# Covering a helical face of a RelE/ParE toxin: an antibody, one substitution at a time

## The surface under the antibody

The target was a RelE/ParE family toxin from Polynucleobacter, the toxin half of a type II toxin-antitoxin system. The starting antibody covered a mostly helical face of it. On one side sat target V24, D26 and Y27; G28 lay in a loop; then came L29, A30, L33, I36 and D37. Much of that face was greasy, with L29 near its middle and acidic D37 toward one edge.

Target sequence: MISKKLILLDFANRDADKIIKDTVCDYGLAASLKLIDELEKSLRRIGRYPKLGSLRIGQEISFDNLRSYALKKAPYIIFYLEHEEYIGVIRILHQKQDIPFWLENLG

The binder was an antibody variable fragment, with a heavy and a light chain. Residues are numbered sequentially along each chain shown.

Starting design, heavy and light chains: VH: QVQLVQSGAEVKKPGASVKVSCETSGYTFTSHLISWVRQAPGHGLEWMGWIKPSSGYTNYAQKLQGRVTMTTDTSTSTAYMELRSLRSDDTAVYYCARAQDGDLALAYWGQGTLVTVSS VL: DIQMTQSPSSVSASVGDRVTITCRASQGIKSDLAWFQHKPGKAPKLLIYAASSLQSGVPSRFSGSGSGTDFTLTISSLQPEDFATYYCQQYWSPSFTFGQGTRLEIK

Predicted complex (target, then binder):
Amino acid sequence: MISKKLILLDFANRDADKIIKDTVCDYGLAASLKLIDELEKSLRRIGRYPKLGSLRIGQEISFDNLRSYALKKAPYIIFYLEHEEYIGVIRILHQKQDIPFWLENLG
Amino acid sequence: QVQLVQSGAEVKKPGASVKVSCETSGYTFTSHLISWVRQAPGHGLEWMGWIKPSSGYTNYAQKLQGRVTMTTDTSTSTAYMELRSLRSDDTAVYYCARAQDGDLALAYWGQGTLVTVSS
Amino acid sequence: DIQMTQSPSSVSASVGDRVTITCRASQGIKSDLAWFQHKPGKAPKLLIYAASSLQSGVPSRFSGSGSGTDFTLTISSLQPEDFATYYCQQYWSPSFTFGQGTRLEIK
């Protein structure tokens, strides 16, 4: 077993929903389906290689063990924590958003 | 050669459910959306929903939300559409259709399945 | 949902005539529009996709034009086999929608 279970937490689910809806609104269904494919590929890769995500942003904002993974074909970053039995995705943010603000306002 | 072959005609009573199958061949099953479209006698074409076989993601027509479920079985390259709580106005020919290469327009169609709902 | 309104509801024309059918979307769909021909007892047949791209195997007398909200299907020289009902469909939004159809009758 080389892939860890990956769970999108509440804020990450809402982030994904908003990103998909905005993409449909601005660029149509075809673009949103490609974005969904890119998100799914990235999440599978994180599940297989949890330590690929950078610790840099987490260190900058003193958020222990926070990893970030930038999508290759879209301007979004997946923020996640690796736990012993699973990976928790906490946010999916646009790379130009105020990332420290949105990560500090988690429940 | 892309081919979509549907299950045979069905006769149902009001309140029952129907599950229509659509067996695909001639392409990679997970590479394209499958839509379901129906036409009741004397009416136009009505899009029912689509399924993305690679992920199972679906979107249903608003008026059918809660009554329809679309699924796939990738091991048999088959899509399914289940319609529950049937009414007489669900009498229609039901089609499956596959999206075009590089576009979402419905390029390839099954032969249609007549579902008759009568008491 | 995006409403698709076709005009006219029916048209009666002679072999050799030029026929135009229009389709209006309730909001912008760029060029994510298809035209279908439907004959009783047969599956619908894709004629035009992406507003103006002719599907393989469709006669060149069929053409499509338009973008945004206003679209046109043209049959340049009507043939006896063109007796059918014609539908537009948008696929810009996640909920695809058909126009109500245009019945073409040959005199």

In the starting model, heavy L33, W50, Y57 and L104 supplied nonpolar contacts, and heavy K52 formed a salt bridge with target D37. From the light chain, W92, P94 and F96 gathered around V24 to L29. Nobody measured binding here: the structures and the effects alike came out of a structure prediction model. Each mutant below was compared with the working design, meaning the best one so far.

## Heavy chain S55M

The first substitution was S to M at position 55, in heavy CDR-H2. With M55 installed, the binder was predicted to prove an equivalent binder, and the working design stayed as it was. S55 had made only slight contact with target E40. M55 lay against both I36 and E40. The longer, nonpolar side chain suited I36, but probably gained little beside a charged glutamate.

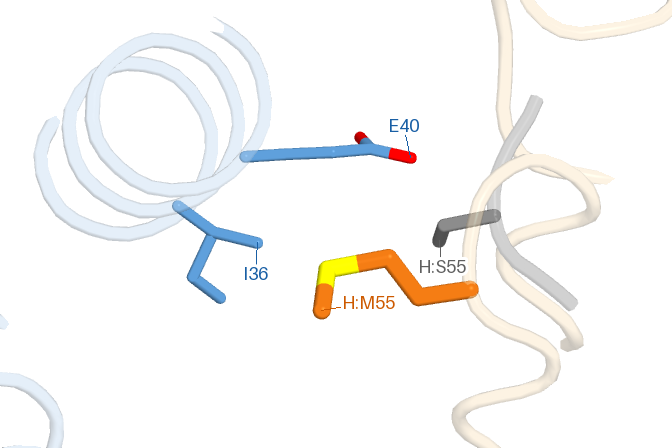
Close-up of heavy S55M, with the old side chain in gray, the new one in orange and target residues I36 and E40 in blue. These views use one predicted model apiece and draw its polar contacts as dashes; the discussion ignores those that don't recur across predictions.

## Heavy chain L33P

Next came L to P at position 33, in heavy CDR-H1. P33 in the binder: likely a poorer binder than the working design, which was kept. Heavy L33 had rested against the target's own L33, leucine against leucine. With proline there, the model could no longer place the antibody with confidence, so the new contacts can't be read. One likely reason is that proline is smaller and more rigid than leucine, and fills a greasy contact less well.

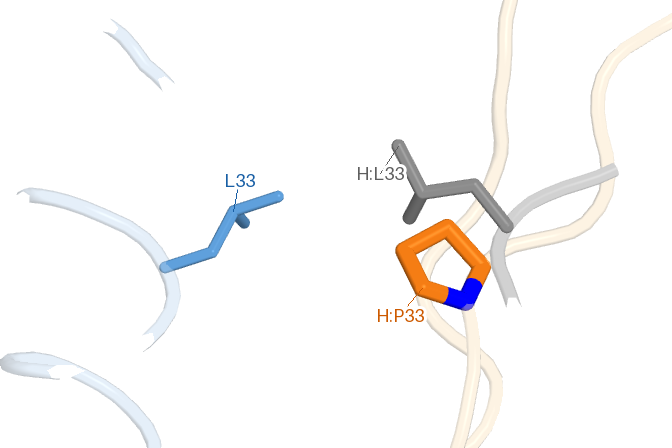
Close-up of heavy L33P, with target residue L33.

## Heavy chain L104I

The substitution here was L to I at position 104, in heavy CDR-H3. The model scored I104, and its predicted verdict was neutral. The working design did not change. L104 had sat among target L29, A30 and L33, and I104 touched the same three residues. The two side chains are equally large and equally nonpolar, which probably explains why the exchange made so little difference.

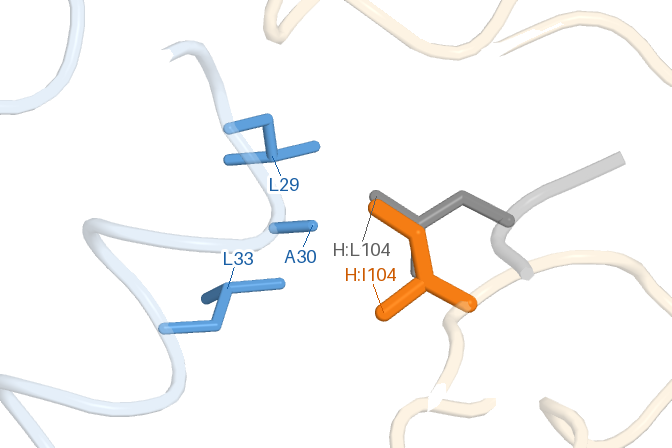
Close-up of heavy L104I, with target residues L29, A30 and L33.

## Heavy chain L104F

The same position then received a different side chain, L to F at 104. If this substitution were made, binding to the target would probably be badly compromised, and the mutant was set aside. The contacts of L104 with L29, A30 and L33 could not be traced in the mutant, because the model found no placement it trusted. Phenylalanine is as greasy as leucine but bulkier, so the likeliest inference is a lack of room.

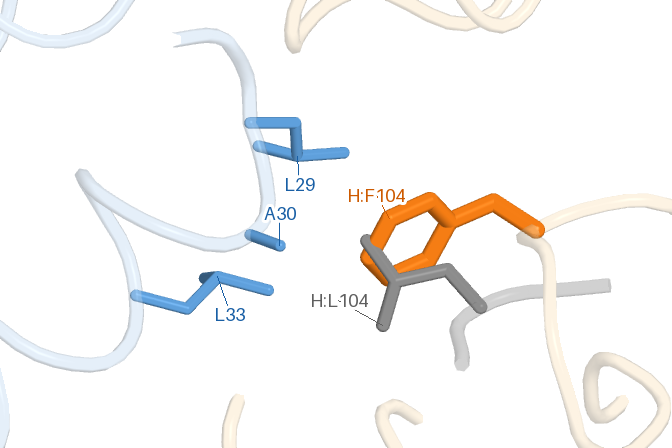
Close-up of heavy L104F, with target residues L29, A30 and L33.

## Heavy chain K52F, S54D and L104I, with light chain P94S

This mutant carried four substitutions: K to F at 52 and S to D at 54 in heavy CDR-H2, L to I at 104 in heavy CDR-H3, and P to S at 94 in light CDR-L3. With all four installed, the binder was predicted to prove a far inferior binder, and the working design stood.

Before the change, K52 had paired with target D37, S54 had lightly brushed D37, and P94 had touched V24 and L29. None of the four new side chains could be placed reliably. L104I had been neutral alone, so it was probably not the culprit by itself. Losing the positive charge of K52 opposite an aspartate may have hurt, but this mutant cannot separate that from the other changes.

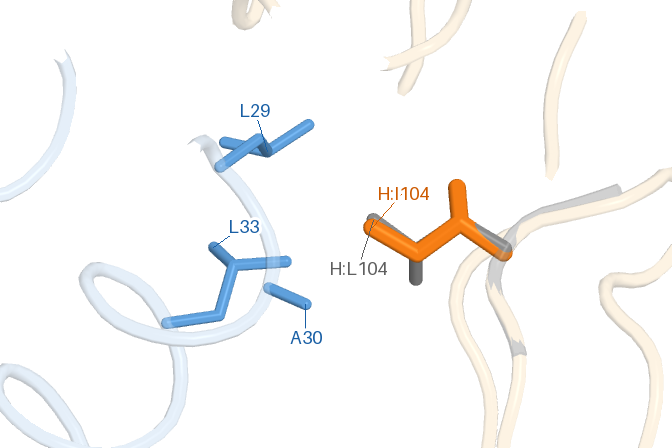
Close-up of heavy L104I from the four-part mutant, laid onto the earlier design's pose, with target residues L29, A30 and L33.

## Light chain F96W

Attention moved to the light chain, with F to W at position 96 in CDR-L3. W96 in the binder: likely a better binder than the working design, so W96 was carried forward. F96 had rested on target L29, and W96 rested on the same leucine. No new partner appeared. The plausible inference is that tryptophan's larger aromatic surface covered L29 more fully.

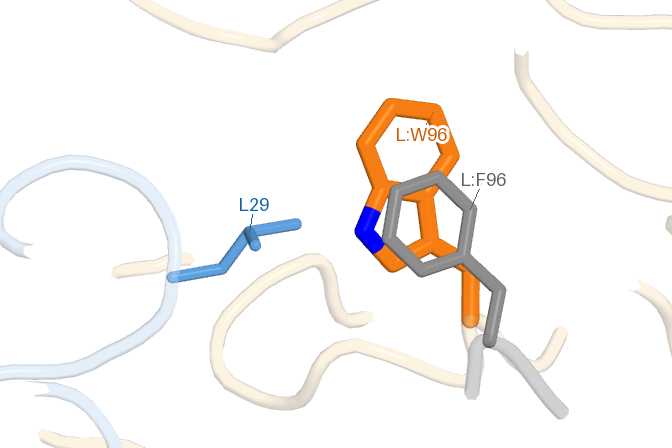
Close-up of light F96W, with target residue L29.

## Light chain K30Y

At position 30, in light CDR-L1, K was replaced by Y. The model scored Y30, and its predicted verdict was a loss. The working design kept its lysine. The side chain of K30 had hydrogen-bonded to the backbone of target D26, while Y30 kept no lasting contact with the target. The loss of that polar contact, along with a positive charge near an aspartate, probably accounts for the result.

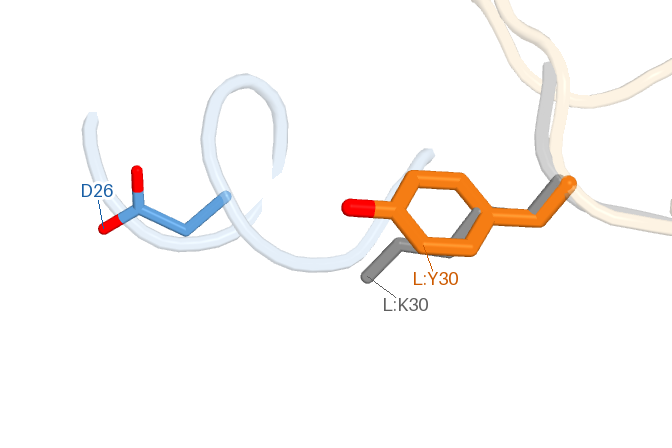
Close-up of light K30Y, with target residue D26.

## Heavy chain S54D

Back in heavy CDR-H2, S became D at position 54, this time alone. If this substitution were made, predicted binding to the target would probably be untouched, and S54 stayed. The serine had made only slight contact with target D37. The new aspartate put a second negative charge close to that one, which would normally be unfavorable. The contacts do not show why the model charged no penalty for it.

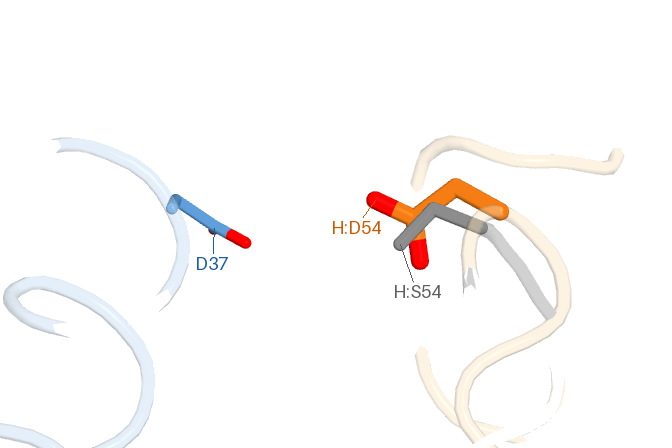
Close-up of heavy S54D, with target residue D37.

## Light chain Y91R

Position 91, in light CDR-L3, went from Y to R. With R91 installed, the binder was predicted to prove an inferior binder, and Y91 was retained. Y91 had touched target L29 only lightly, and R91 did the same. The contact list therefore gives little to go on. A charged side chain near a leucine is a poor match in polarity, which may be part of the answer.

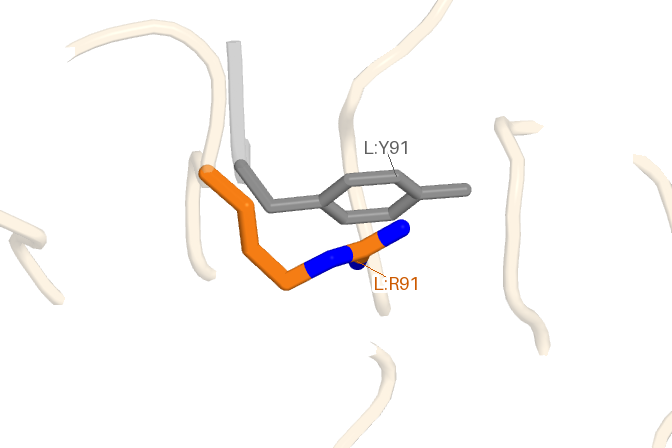
Close-up of light Y91R, with no target residue close enough to be drawn.

## Light chain P94I

Three residues along the same loop, P became I at position 94. I94 in the binder: likely on par with the working design, which was left alone. In the working design P94 had leaned on target V24. I94 reached both V24 and L29, but only lightly. One nonpolar side chain had replaced another without filling the space any more firmly, which fits a neutral prediction.

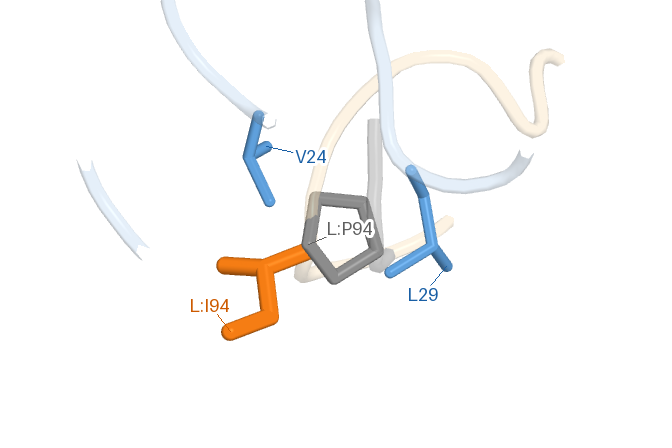
Close-up of light P94I, with target residues V24 and L29.

## Light chain W92G

At position 92, W was replaced by G, removing the whole aromatic side chain. The model scored G92, and its predicted verdict was a heavy loss. W92 remained in the working design. That tryptophan had covered target D26, Y27 and G28, while its backbone hydrogen-bonded with the backbone of L29. With glycine, no trustworthy placement of the antibody emerged. Glycine has no side chain to offer those residues, and that missing surface is the likely cause.

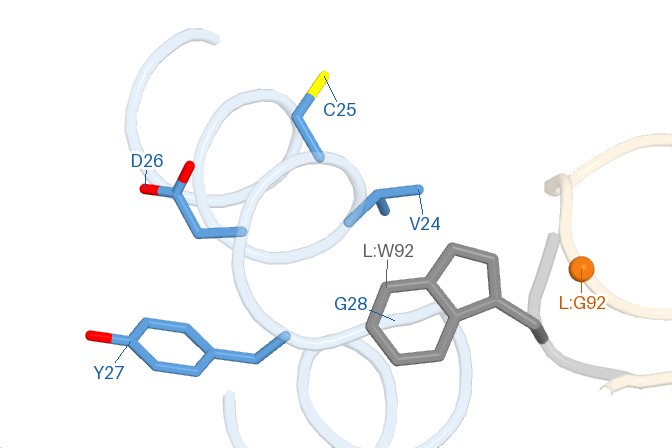
Close-up of light W92G, with target residues V24, C25, D26, Y27 and G28.

## Light chain P94F

Position 94 came up again, now with P to F. If this substitution were made, binding to the target would probably be improved, and F94 joined W96 in the working design. P94 had touched V24 alone. F94 spread across I20, K21, V24 and L29, and heavy W50 also picked up a contact with target L33. A large, nonpolar ring probably suited this patch because it could cover several residues that proline and isoleucine had not.

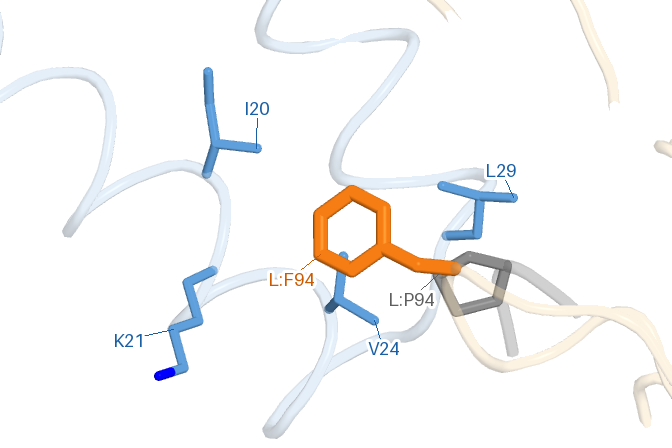
Close-up of light P94F, with target residues I20, K21, V24 and L29.

## Light chain F94Y

The new phenylalanine was then exchanged for its close relative, F to Y at 94. With Y94 installed, the binder was predicted to prove an inferior binder, so F94 stayed. F94 had covered I20, K21, V24 and L29; Y94 held on to I20 and V24 only. The two side chains differ by one hydroxyl group. That added polarity probably sat poorly against a mostly greasy patch.

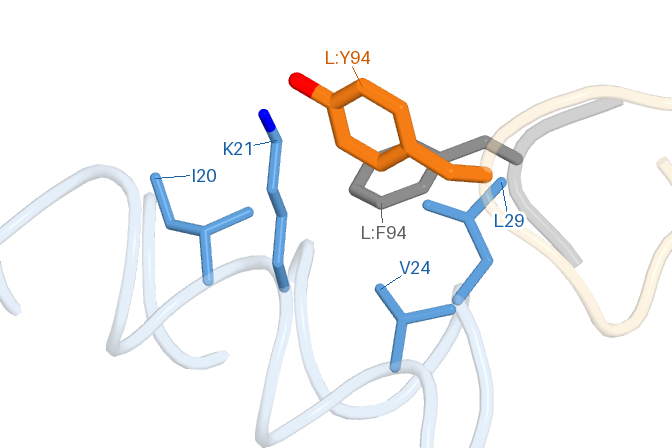
Close-up of light F94Y, with target residues I20, K21, V24 and L29.

## Heavy chain K52R, A99G and A105S, with light chain Y91H

Four substitutions arrived together: K to R at 52 in heavy CDR-H2, A to G at 99 and A to S at 105 in heavy CDR-H3, and Y to H at 91 in light CDR-L3. This set in the binder: likely a better binder than the working design, and all four were carried forward.

K52 had paired with D37 and rested on I36. R52 paired with both D37 and E40. Positions 99 and 105 made no lasting target contact before or after, and H91 touched L29 as lightly as Y91 had. There were losses too: W50 let go of L33, Y57 let go of I36, and K30 lost its hydrogen bond to D26. Arginine's extra acidic partner may have helped, but the credit can't be assigned from this mutant.

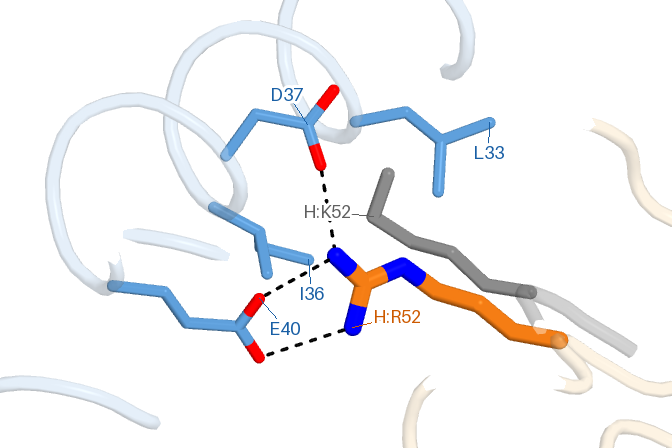
Close-up of heavy K52R, with target residues L33, I36, D37 and E40.

## Heavy chain L104F, in the updated design

L to F at 104 was repeated in the new background. The model scored F104, and its predicted verdict was again a heavy loss. L104 remained. This time the antibody was placed with confidence, and F104 met the same L29, A30 and L33. Elsewhere, R52 lost its pairing with E40 and F94 lost K21, while K30 regained its hydrogen bond to D26. Those shifts hardly explain so large a drop, though phenylalanine's extra bulk remains a reasonable suspicion.

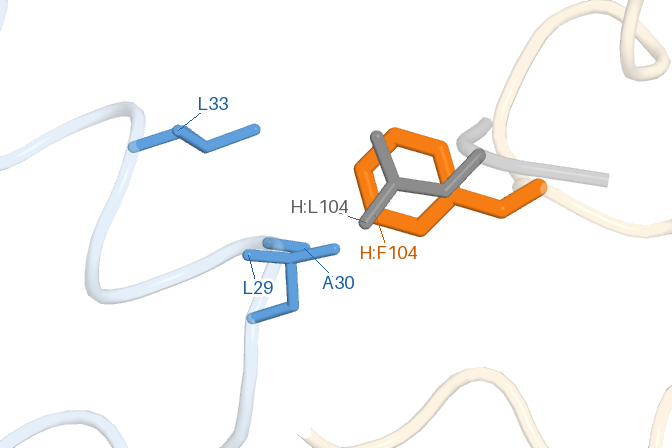
Close-up of heavy L104F in the updated design, with target residues L29, A30 and L33.

## Heavy chain L33A and L104R, with light chain S93L and F94I

This mutant combined L to A at 33 and L to R at 104 in the heavy chain with S to L at 93 and F to I at 94 in the light chain. If these substitutions were made, binding to the target would probably be severely compromised, and the working design was unchanged.

Both heavy leucines had made greasy contacts, F94 had covered its four residues, and S93 had only grazed V24 and L29. None of the replacements could be placed reliably. A charged arginine among L29, A30 and L33 looks unfavorable, but the four effects cannot be separated.

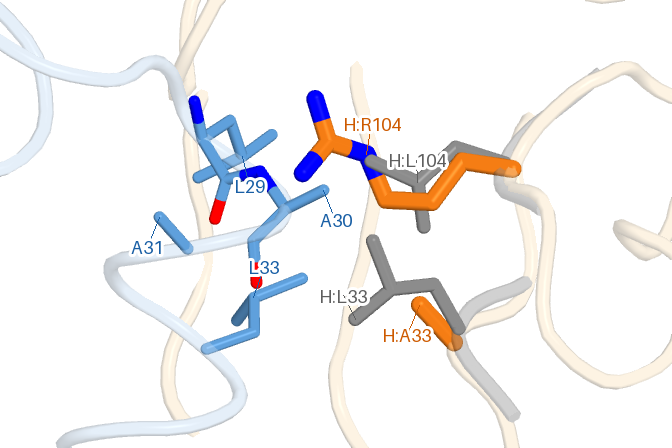
Close-up of heavy L33A and L104R, laid onto the earlier design's pose, with target residues L29, A30, A31 and L33.

## Heavy chain L33F and L104V, with light chain K30L and S93M

Another set of four followed: L to F at 33 and L to V at 104 in the heavy chain, and K to L at 30 and S to M at 93 in the light chain. With these installed, the binder was predicted to prove a far inferior binder, and none was kept.

The heavy leucines had held their usual places, while K30 and S93 had made only slight contacts. The model again gave no placement worth reading. All four new side chains were nonpolar, so greasiness alone was evidently not enough. Which change did the damage remains open.

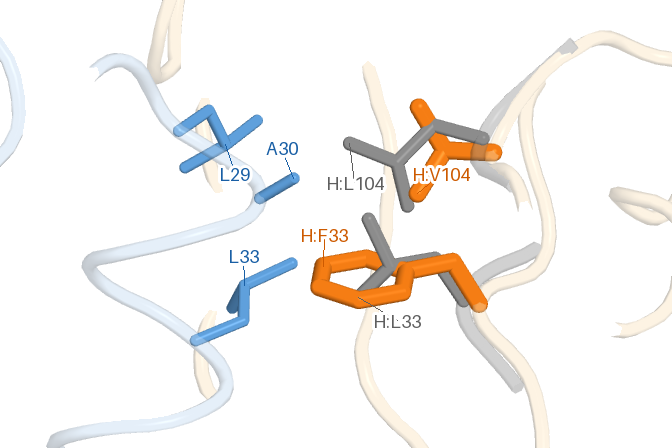
Close-up of heavy L33F and L104V, laid onto the earlier design's pose, with target residues L29, A30 and L33.

## Light chain H91Y

Finally, H went back to Y at position 91, leaving the rest of the working design intact. Y91 in the binder: likely a poorer binder than the working design, so H91 stayed. This isolated one member of the earlier group of four: in this background, histidine was favored over tyrosine. Both touched L29 only lightly, so the contacts do not say why.

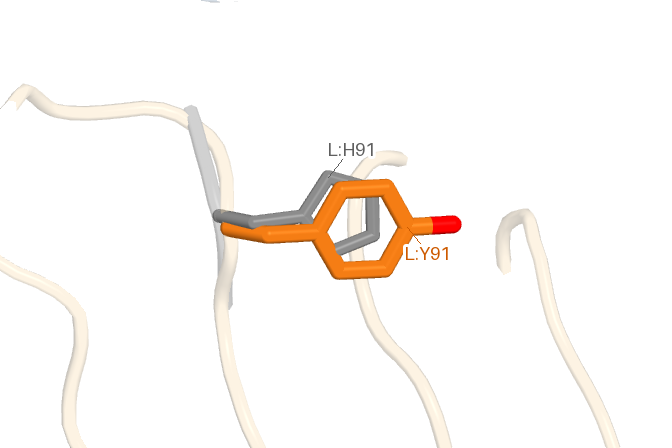
Close-up of light H91Y, with no target residue close enough to be drawn.

## The design that came out ahead

The overall best carried heavy K52R, A99G and A105S with light Y91H, P94F and F96W. It was predicted to be a far better binder than the start, and its modelled interface was a confident one.

Final design, heavy and light chains: VH: QVQLVQSGAEVKKPGASVKVSCETSGYTFTSHLISWVRQAPGHGLEWMGWIRPSSGYTNYAQKLQGRVTMTTDTSTSTAYMELRSLRSDDTAVYYCARGQDGDLSLAYWGQGTLVTVSS VL: DIQMTQSPSSVSASVGDRVTITCRASQGIKSDLAWFQHKPGKAPKLLIYAASSLQSGVPSRFSGSGSGTDFTLTISSLQPEDFATYYCQQHWSFSWTFGQGTRLEIK

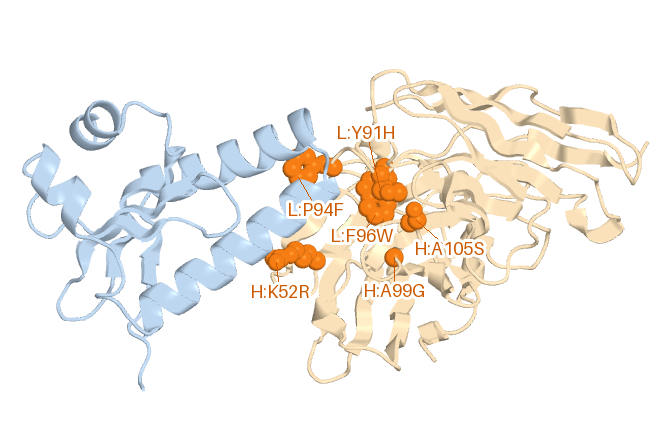
The whole final complex, with the target in pale blue, the binder in pale orange and the side chains that differ from the start as orange spheres.

## What this target wants from a binder

The predictions favored a greasy center with a positive charge at its edge. Around target L29, they favored broad aromatic side chains from the light chain: W at 96 over F, and F at 94 over P, I or Y. Light W92 covered D26, Y27 and G28, and cutting it back to glycine was predicted to be very costly.

Heavy 104, facing L29, A30 and L33, called for a mid-sized nonpolar side chain. Leucine and isoleucine were equivalent, while phenylalanine failed badly in two backgrounds. Heavy L33 was best left alone: proline hurt, and alanine and phenylalanine appeared only in failed groups.

Near D37 and E40, a positive charge at heavy 52 made chemical sense. Arginine came in with a winning group, so its own share is unproven. Heavy 54 and 55 tolerated change without gain.

Two light-chain positions call for more caution. Lysine at 30 beat tyrosine in an earlier background, yet its hydrogen bond was absent from the final model. At 91, histidine beat tyrosine, and tyrosine had earlier beaten arginine, for reasons the contacts leave unclear.

What the predictions warned against was extra bulk at heavy 104, a polar group added to the ring at light 94, and the loss of the large aromatic at light 92.